# Substitutions in a nanobody against a rod shape-determining protein

The starting design is a nanobody that lays its CDR3 loop against a strand and the C-terminal end of its target, a rod shape-determining protein from Bacteroidota.

Target: MIRLFKKVQIHVKFYRNEIEVTRVDTNRCIKRSTNHLFSTDRLVIADFHNAEYHLTSLIKELMEGKSMVINKLIMIMQQMIEYPDGLSETEKRALRDLAEHAGAVEVYVLDHSKEINNQNLQDLINKN

Starting nanobody: DVQLVESGGGLVQAGGSLRVSCAASGRTSSIYTMGWFRQAPGKEREFVAAINWSGGNTYYADSVKGRFTISRDSAKNTVYLQMNSLKPEDTAVYYCAASSIYAVRPSPTRSFYDYWGQGTQVTVSS

Predicted starting complex, target first:
Amino acid sequence: MIRLFKKVQIHVKFYRNEIEVTRVDTNRCIKRSTNHLFSTDRLVIADFHNAEYHLTSLIKELMEGKSMVINKLIMIMQQMIEYPDGLSETEKRALRDLAEHAGAVEVYVLDHSKEINNQNLQDLINKN
Amino acid sequence: DVQLVESGGGLVQAGGSLRVSCAASGRTSSIYTMGWFRQAPGKEREFVAAINWSGGNTYYADSVKGRFTISRDSAKNTVYLQMNSLKPEDTAVYYCAASSIYAVRPSPTRSFYDYWGQGTQVTVSS
């Protein structure tokens, strides 16, 4: 029974009106801008609905060709725009909520200062 | 940067209780998770418990569930570990740790934590 679920790790990088999604186990990557703007000069996630639409469409495309196995998404949400004081609580909540709306069962939220590769990502995640 | 200072360690009889504290100072607005690890002589540092700064979600190592309680006082930037029903195998240096990473469940892995205290000794005698 437990073997019916596969955990898929997705690294999401947020830029101004642009999202990059990477499926960690395959390194398949999609980076795409949108004309349905979600950012302003001050906030990367300013229009939650537009960000949600763009993210969910990219996740659907990224998962193309998956088997009949039901996948649990672990999403690492990283805002790449440099702010001196990092992310506010509100900014972290917006990223968390976006991941959950996109189907994540577990969410990590990071700012630009963390360098992430496949190895150190495995070291961050609670695998229990 | 962030500095973490532990206090409250000491000697206690088996079956007893002890509370250790960790005060965070410096750029504390960047902290989202705080927790405790411990290291017994000759052993690797192991996870004990963690708590998210917002929402209060907790995560415990199986070996301490039901005996230890982690809590926080946001006004004092302080996290507490209440240790009840102590056993000799709980003897260790207890290290405070903190992370700027948000996770719904605090992570038990060392790499999740960016900041570390100097440790406080807890000794449980038979």

Numbering runs sequentially along each chain, without an antibody scheme. Binder Ile101, Tyr102, Ala103 and Phe112 line the strand around target Val109, while binder residues 105–109 follow the target's final helix and tail. Binder Arg105 and Asp114 form salt bridges with target Glu106 and Lys114, respectively.

All structures and binding effects here are a model's educated guesses, not measurements. Each round alters the parent, the best design so far.

## Round 1: Y102W and A103V

Q: Binder Tyr102 rests on target Arg96 and Val109, sharing a backbone hydrogen bond with the latter. Binder Ala103 touches target Tyr108. What does enlarging both do?

A: The pair is predicted to be harmless, and the parent stays. Those contacts survive and the tryptophan reaches target Lys92. The pose shifts, however, and new CDR1 contacts may merely offset bonds lost by binder Tyr59 and Arg105.

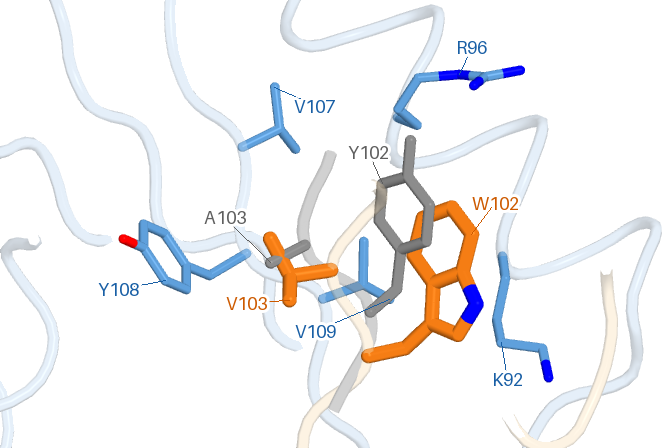
Y102W and A103V near target Lys92, Arg96, Tyr108 and Val109, with old side chains gray, new ones orange and target residues blue. Here and below, any dashes link polar atoms that lie close in one sampled model; only those that persist from model to model count as bonds in the text.

## Round 2: S107F and S111H

Q: Binder Ser107 hydrogen-bonds to the backbone of target Leu124, and binder Ser111 grazes target Asp123 and Leu124. How do rings fare here?

A: The variant ranks far worse, with no reliable placement. Crowding is plausible, but either substitution could be responsible.

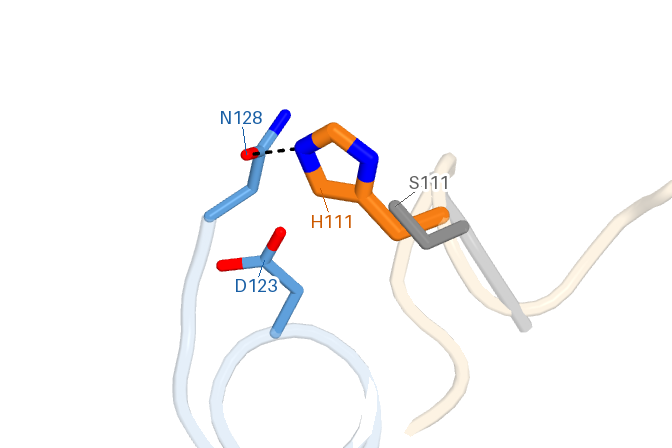
S111H with target Asp123 and Asn128.

## Round 3: S111N

Q: What if binder Ser111, only brushing target Asp123 and Leu124, becomes asparagine?

A: The modelled interaction gets much stronger, making this the new parent. Asn111 packs against target Asp123 and hydrogen-bonds to the backbone of target Asn120, while its own backbone bonds to target Lys114 and Asp123. Binder Thr109 also settles onto target Leu124. The longer polar side chain probably draws the loop against the helix.

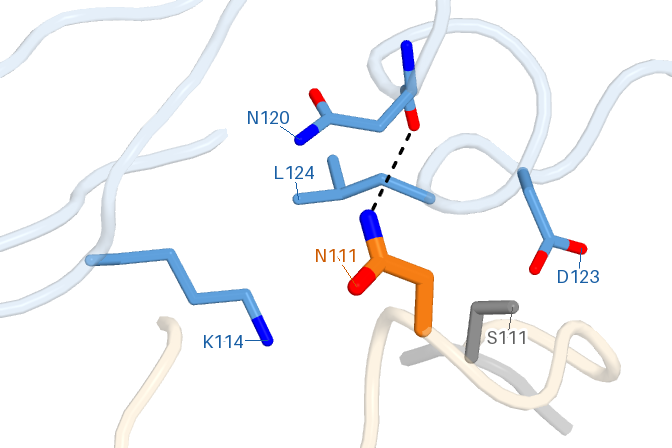
S111N among target Lys114, Asn120, Asp123 and Leu124.

## Round 4: T109P and N111E

Q: Binder Thr109 bonds to the backbone of target Asp123 and Leu124, and Asn111 grips the same region. What follows with proline and glutamate?

A: This is predicted to be very harmful, and no dependable pose emerges. Proline cannot donate hydrogen bonds and glutamate may repel target Asp123, though their effects cannot be separated.

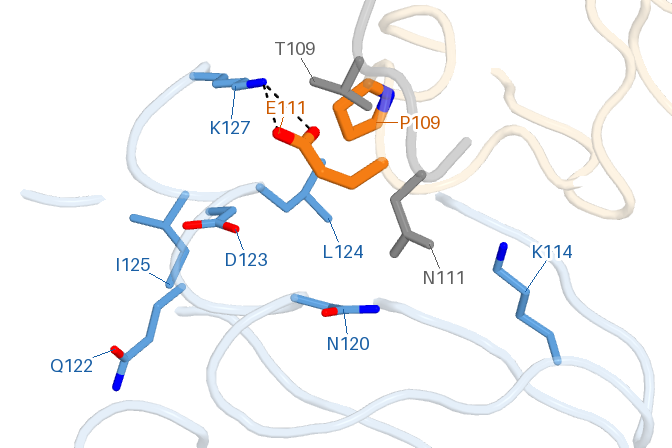
T109P and N111E near target Lys114, Asn120, Asp123 and Leu124.

## Round 5: T109S

Q: Binder Thr109 also packs against target Asp123 and Leu124. What does removing its methyl group do?

A: The design ranks about level, so threonine stays. Serine keeps the packing but bonds to the backbone of target Ile125 instead, suggesting that a small hydroxyl side chain suffices.

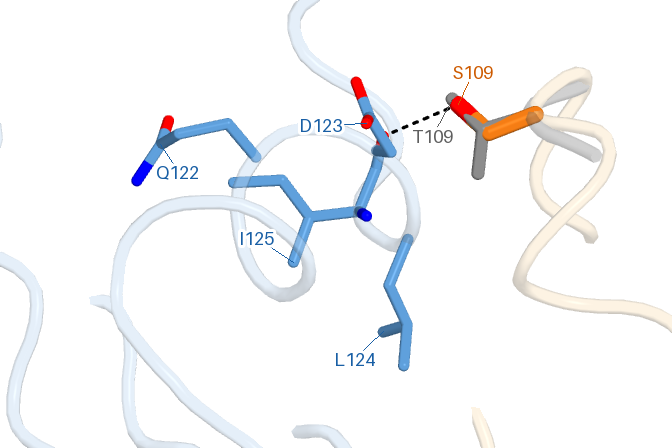
T109S beside target Asp123, Leu124 and Ile125.

## Round 6: Y59S and I101Y

Q: Binder Tyr59, in CDR2, hydrogen-bonds to target Asn128. Binder Ile101 nestles among target Tyr108, Leu110, Lys114 and Leu124. What if the first shrinks and the second grows?

A: The variant ranks far worse and cannot be placed with confidence. Tyrosine may fit that largely hydrophobic patch poorly, or the lost ring at 59 may matter.

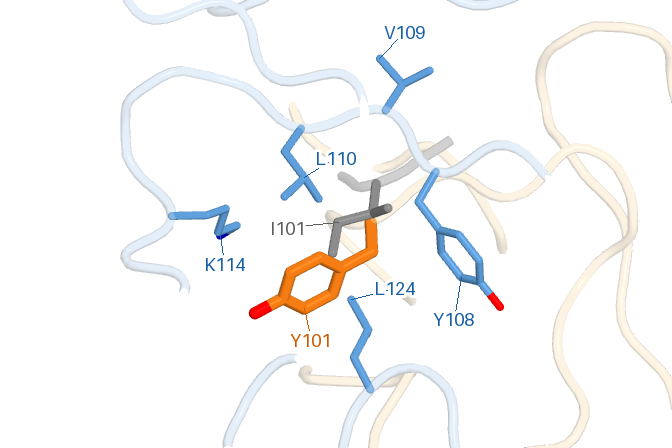
I101Y among target Tyr108, Leu110, Lys114 and Leu124.

## Round 7: Y32D and W53L

Q: Binder Tyr32, in CDR1, skims target Glu89 and Lys92, while binder Trp53 has no lasting contact. What comes of aspartate and leucine?

A: The design is predicted to bind more tightly, and both substitutions join the parent. Asp32 forms a salt bridge with target Lys92, while Leu53 still makes no consistent contact. The charge pair is a plausible cause, but neither substitution is tested alone.

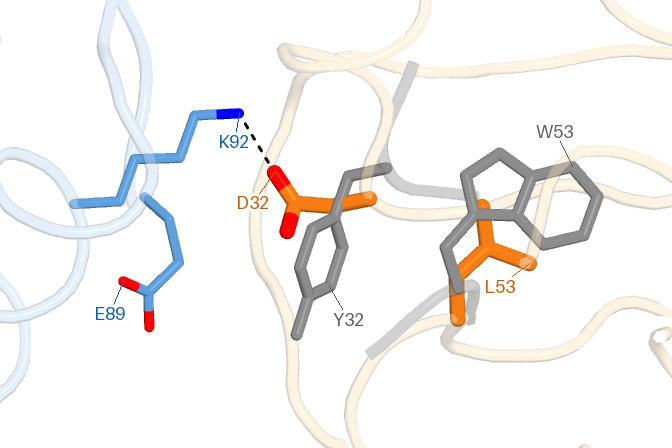
Y32D and W53L, with target Glu89 and Lys92.

## Round 8: I101L

Q: Binder Ile101 now packs against target Leu110, Lys114 and Leu124. How does its isomer compare?

A: The modelled interaction gets much weaker. Leucine keeps target Leu110 and Lys114 but loses Leu124. Shape seems to matter here, beyond hydrophobicity alone.

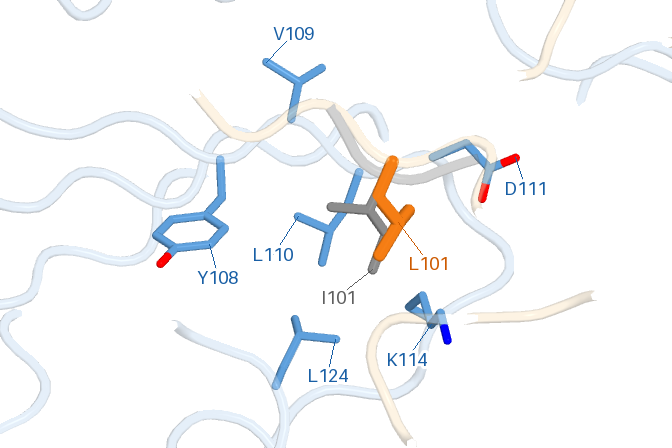
I101L near target Leu110, Lys114 and Leu124.

## Round 9: V104P

Q: Binder Val104 makes only glancing contact with target Val107. What does proline do?

A: It is predicted to be harmful. Pro104 gains packing on target Glu106 and Tyr108, but binder Arg105 loses its salt bridge and binder Tyr59 leaves the target's tail. The constrained backbone may displace neighbouring residues.

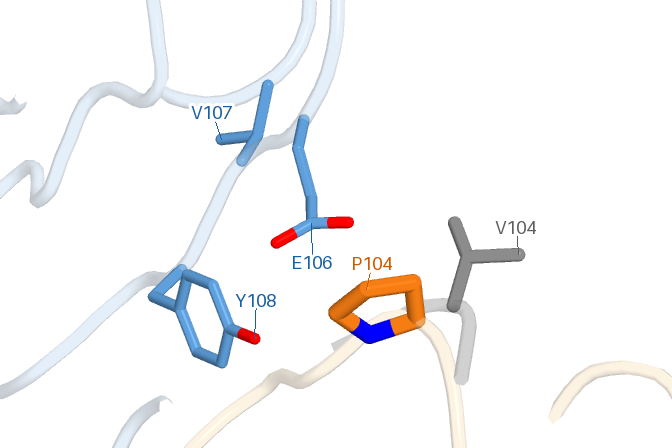
V104P beside target Glu106, Val107 and Tyr108.

## Round 10: P108E

Q: Binder Pro108 leans on target Asn126. What happens with a flexible, acidic side chain?

A: The design is predicted to bind far more weakly. Glutamate hardly reaches target Asn126, and binder Tyr59 and Arg105 lose contacts with the tail. Proline probably holds the loop in a shape that supports them.

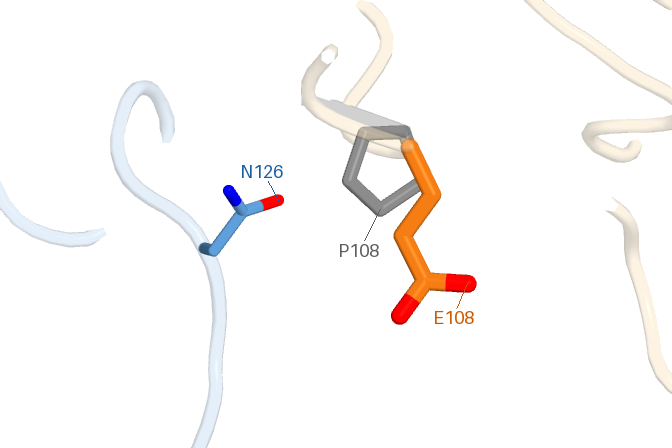
P108E beside target Asn126.

## Round 11: S107T

Q: Binder Ser107 bonds to the backbone of target Leu124 and touches target Asn126. What does an added methyl group do?

A: The variant ranks worse. Thr107 keeps the bond and packs on target Leu124, but binder Thr109 loses that residue and binder Phe112 loses target Tyr108. Space here appears tight.

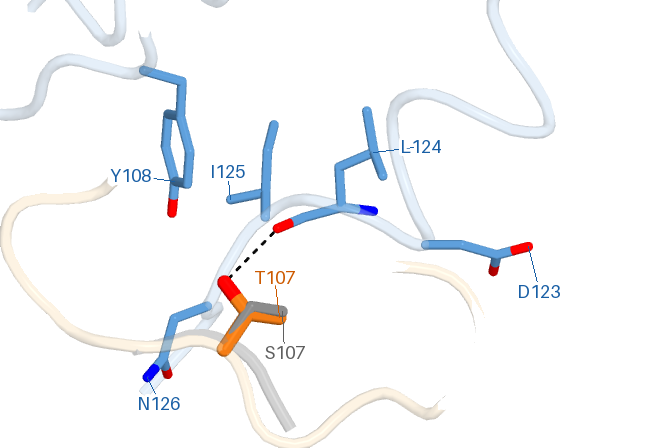
S107T near target Tyr108, Leu124 and Asn126.

## Round 12: Y102V and S107I

Q: Binder Tyr102 lies on target Arg96 and Val109, and Ser107 bonds to target Leu124. How do branched hydrocarbon side chains fare?

A: They are predicted to be very harmful, leaving the pose uncertain. Valine offers less packing surface and isoleucine adds bulk without a hydroxyl, so both are suspects.

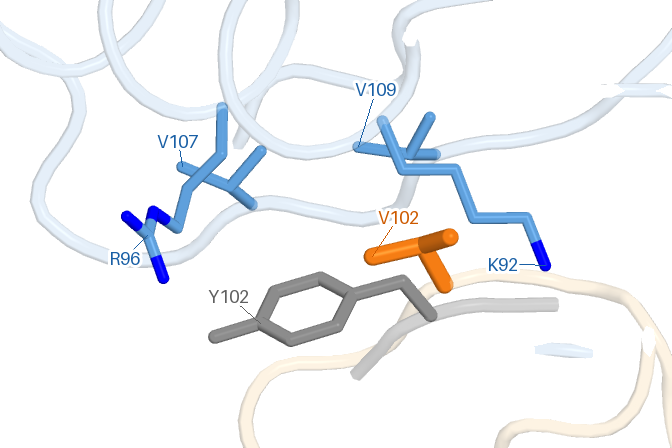
Y102V laid onto the parent's pose, near target Arg96 and Val109.

## Round 13: S100N and I101F

Q: The backbone of binder Ser100 bonds to target Lys92, and Ile101 touches target Leu110, Lys114 and Leu124. What if both grow?

A: The modelled interaction gets weaker, despite new bonds from binder Ser30. Asn100 keeps its backbone bond, but Phe101 misses target Leu124, as leucine does. That points toward position 101 without isolating it.

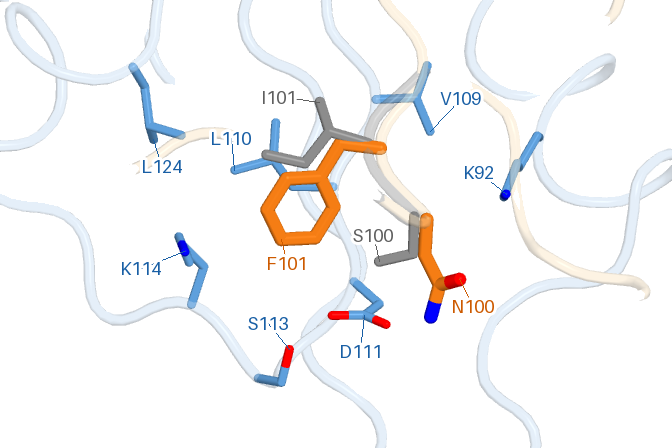
S100N and I101F near target Lys92, Leu110, Lys114 and Leu124.

## Round 14: S100K and N111I

Q: Binder Ser100 bonds to target Lys92. In this parent, Asn111 packs on target Asp123 and bonds through its backbone to target Lys114. What do lysine and isoleucine bring?

A: The design ranks far worse, without a trustworthy pose. The new lysine might repel target Lys92, or isoleucine might suit its polar surroundings badly.

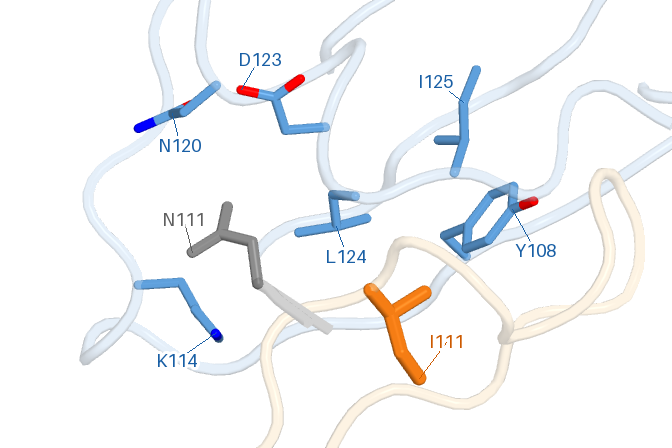
N111I laid onto the parent's pose, near target Lys114, Asn120 and Asp123.

## Round 15: S30T and Y102R

Q: The backbone of binder Ser30 bonds to target Lys92, and Tyr102 covers target Arg96 and Val109. What about threonine and arginine?

A: Predicted binding becomes far weaker, and no convincing complex forms. Arginine could be repelled by target Arg96 and Lys92, although S30T may contribute.

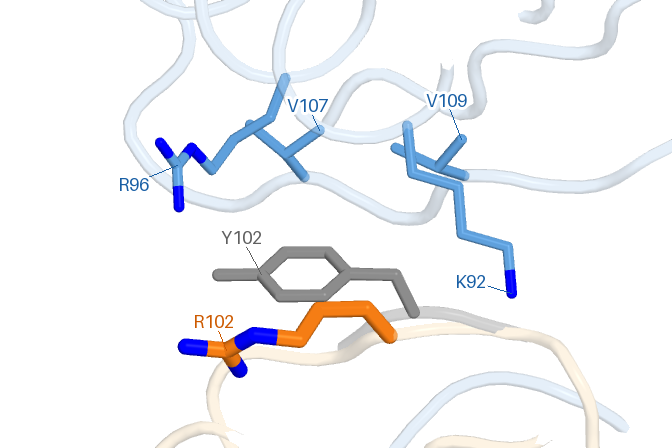
Y102R laid onto the parent's pose, near target Lys92, Arg96 and Val109.

## Round 16: Y59F

Q: Binder Tyr59 packs against target Asn126 and Asn128 and hydrogen-bonds to the latter. What is its hydroxyl worth?

A: Removing it is predicted to be harmless, and the parent stays. Phenylalanine retains only target Asn126, so the bond to Asn128 appears dispensable.

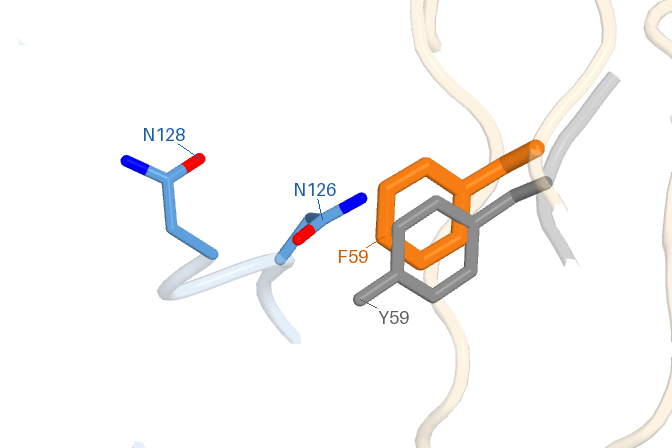
Y59F beside target Asn126 and Asn128.

## Round 17: Y102H and N111I

Q: Binder Tyr102 meets target Arg96 and Val109, while Asn111 meets target Lys114 and Asp123. How do histidine and isoleucine fare together?

A: The pair ranks far worse, with no credible placement. N111I recurs from round 14, raising suspicion, but the smaller ring at 102 could also be costly.

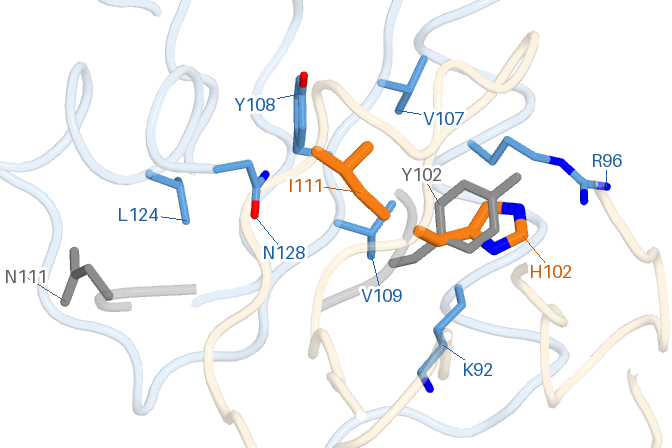
Y102H and N111I, with target Arg96, Val109 and Leu124.

## Round 18: P108R and D114L

Q: Binder Pro108 touches target Asn126, and binder Asp114 pairs with target Lys114. What follows with arginine and leucine?

A: The modelled interaction gets much weaker. Both new residues only graze their partners, and the salt bridge disappears. Binder Tyr59 and Arg105 lose the same contacts as with P108E, suggesting that losing proline matters whichever charge replaces it.

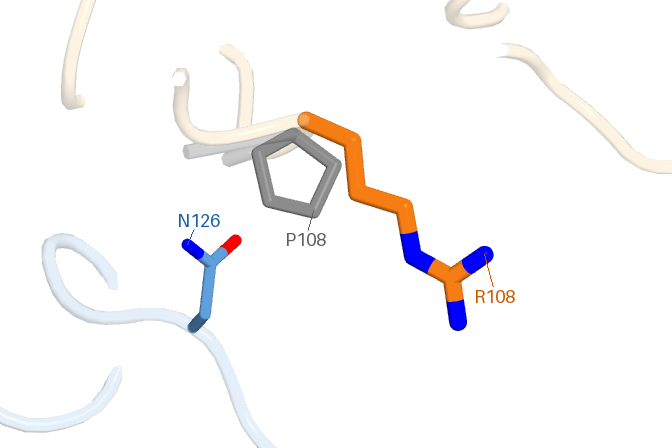
P108R beside target Asn126.

## The resulting design

The best design comes from round 7 and carries Y32D, W53L and S111N. It ranks far better than the start, with moderate confidence in its predicted interface.

Final nanobody: DVQLVESGGGLVQAGGSLRVSCAASGRTSSIDTMGWFRQAPGKEREFVAAINLSGGNTYYADSVKGRFTISRDSAKNTVYLQMNSLKPEDTAVYYCAASSIYAVRPSPTRNFYDYWGQGTQVTVSS

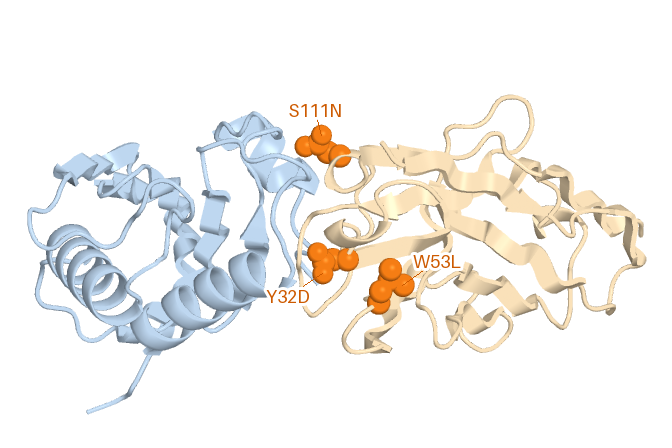
The final complex, with the target pale blue, the binder pale orange and the substituted side chains as orange spheres.

## What this target wants

Along the target's strand, the predictions favor isoleucine at binder position 101, reaching target Leu110 and Leu124, and a large aromatic at 102, against target Arg96 and Val109. Along the final helix and tail, they favor serine at binder 107, proline at 108, a small hydroxyl side chain at 109 and, as the clearest single gain, asparagine at 111.

Around this core, the favored design pairs binder Arg27, Asp32, Arg105 and Asp114 with target Asp85, Lys92, Glu106 and Lys114, respectively. Either tyrosine or phenylalanine serves at binder 59.

The predictions argue against reshaping binder Ile101, adding proline at 104, enlarging Ser107 or putting a charge in place of Pro108. Smaller or positive residues at 102, and histidine, glutamate or isoleucine at 111, also look risky, though that evidence comes only from paired substitutions.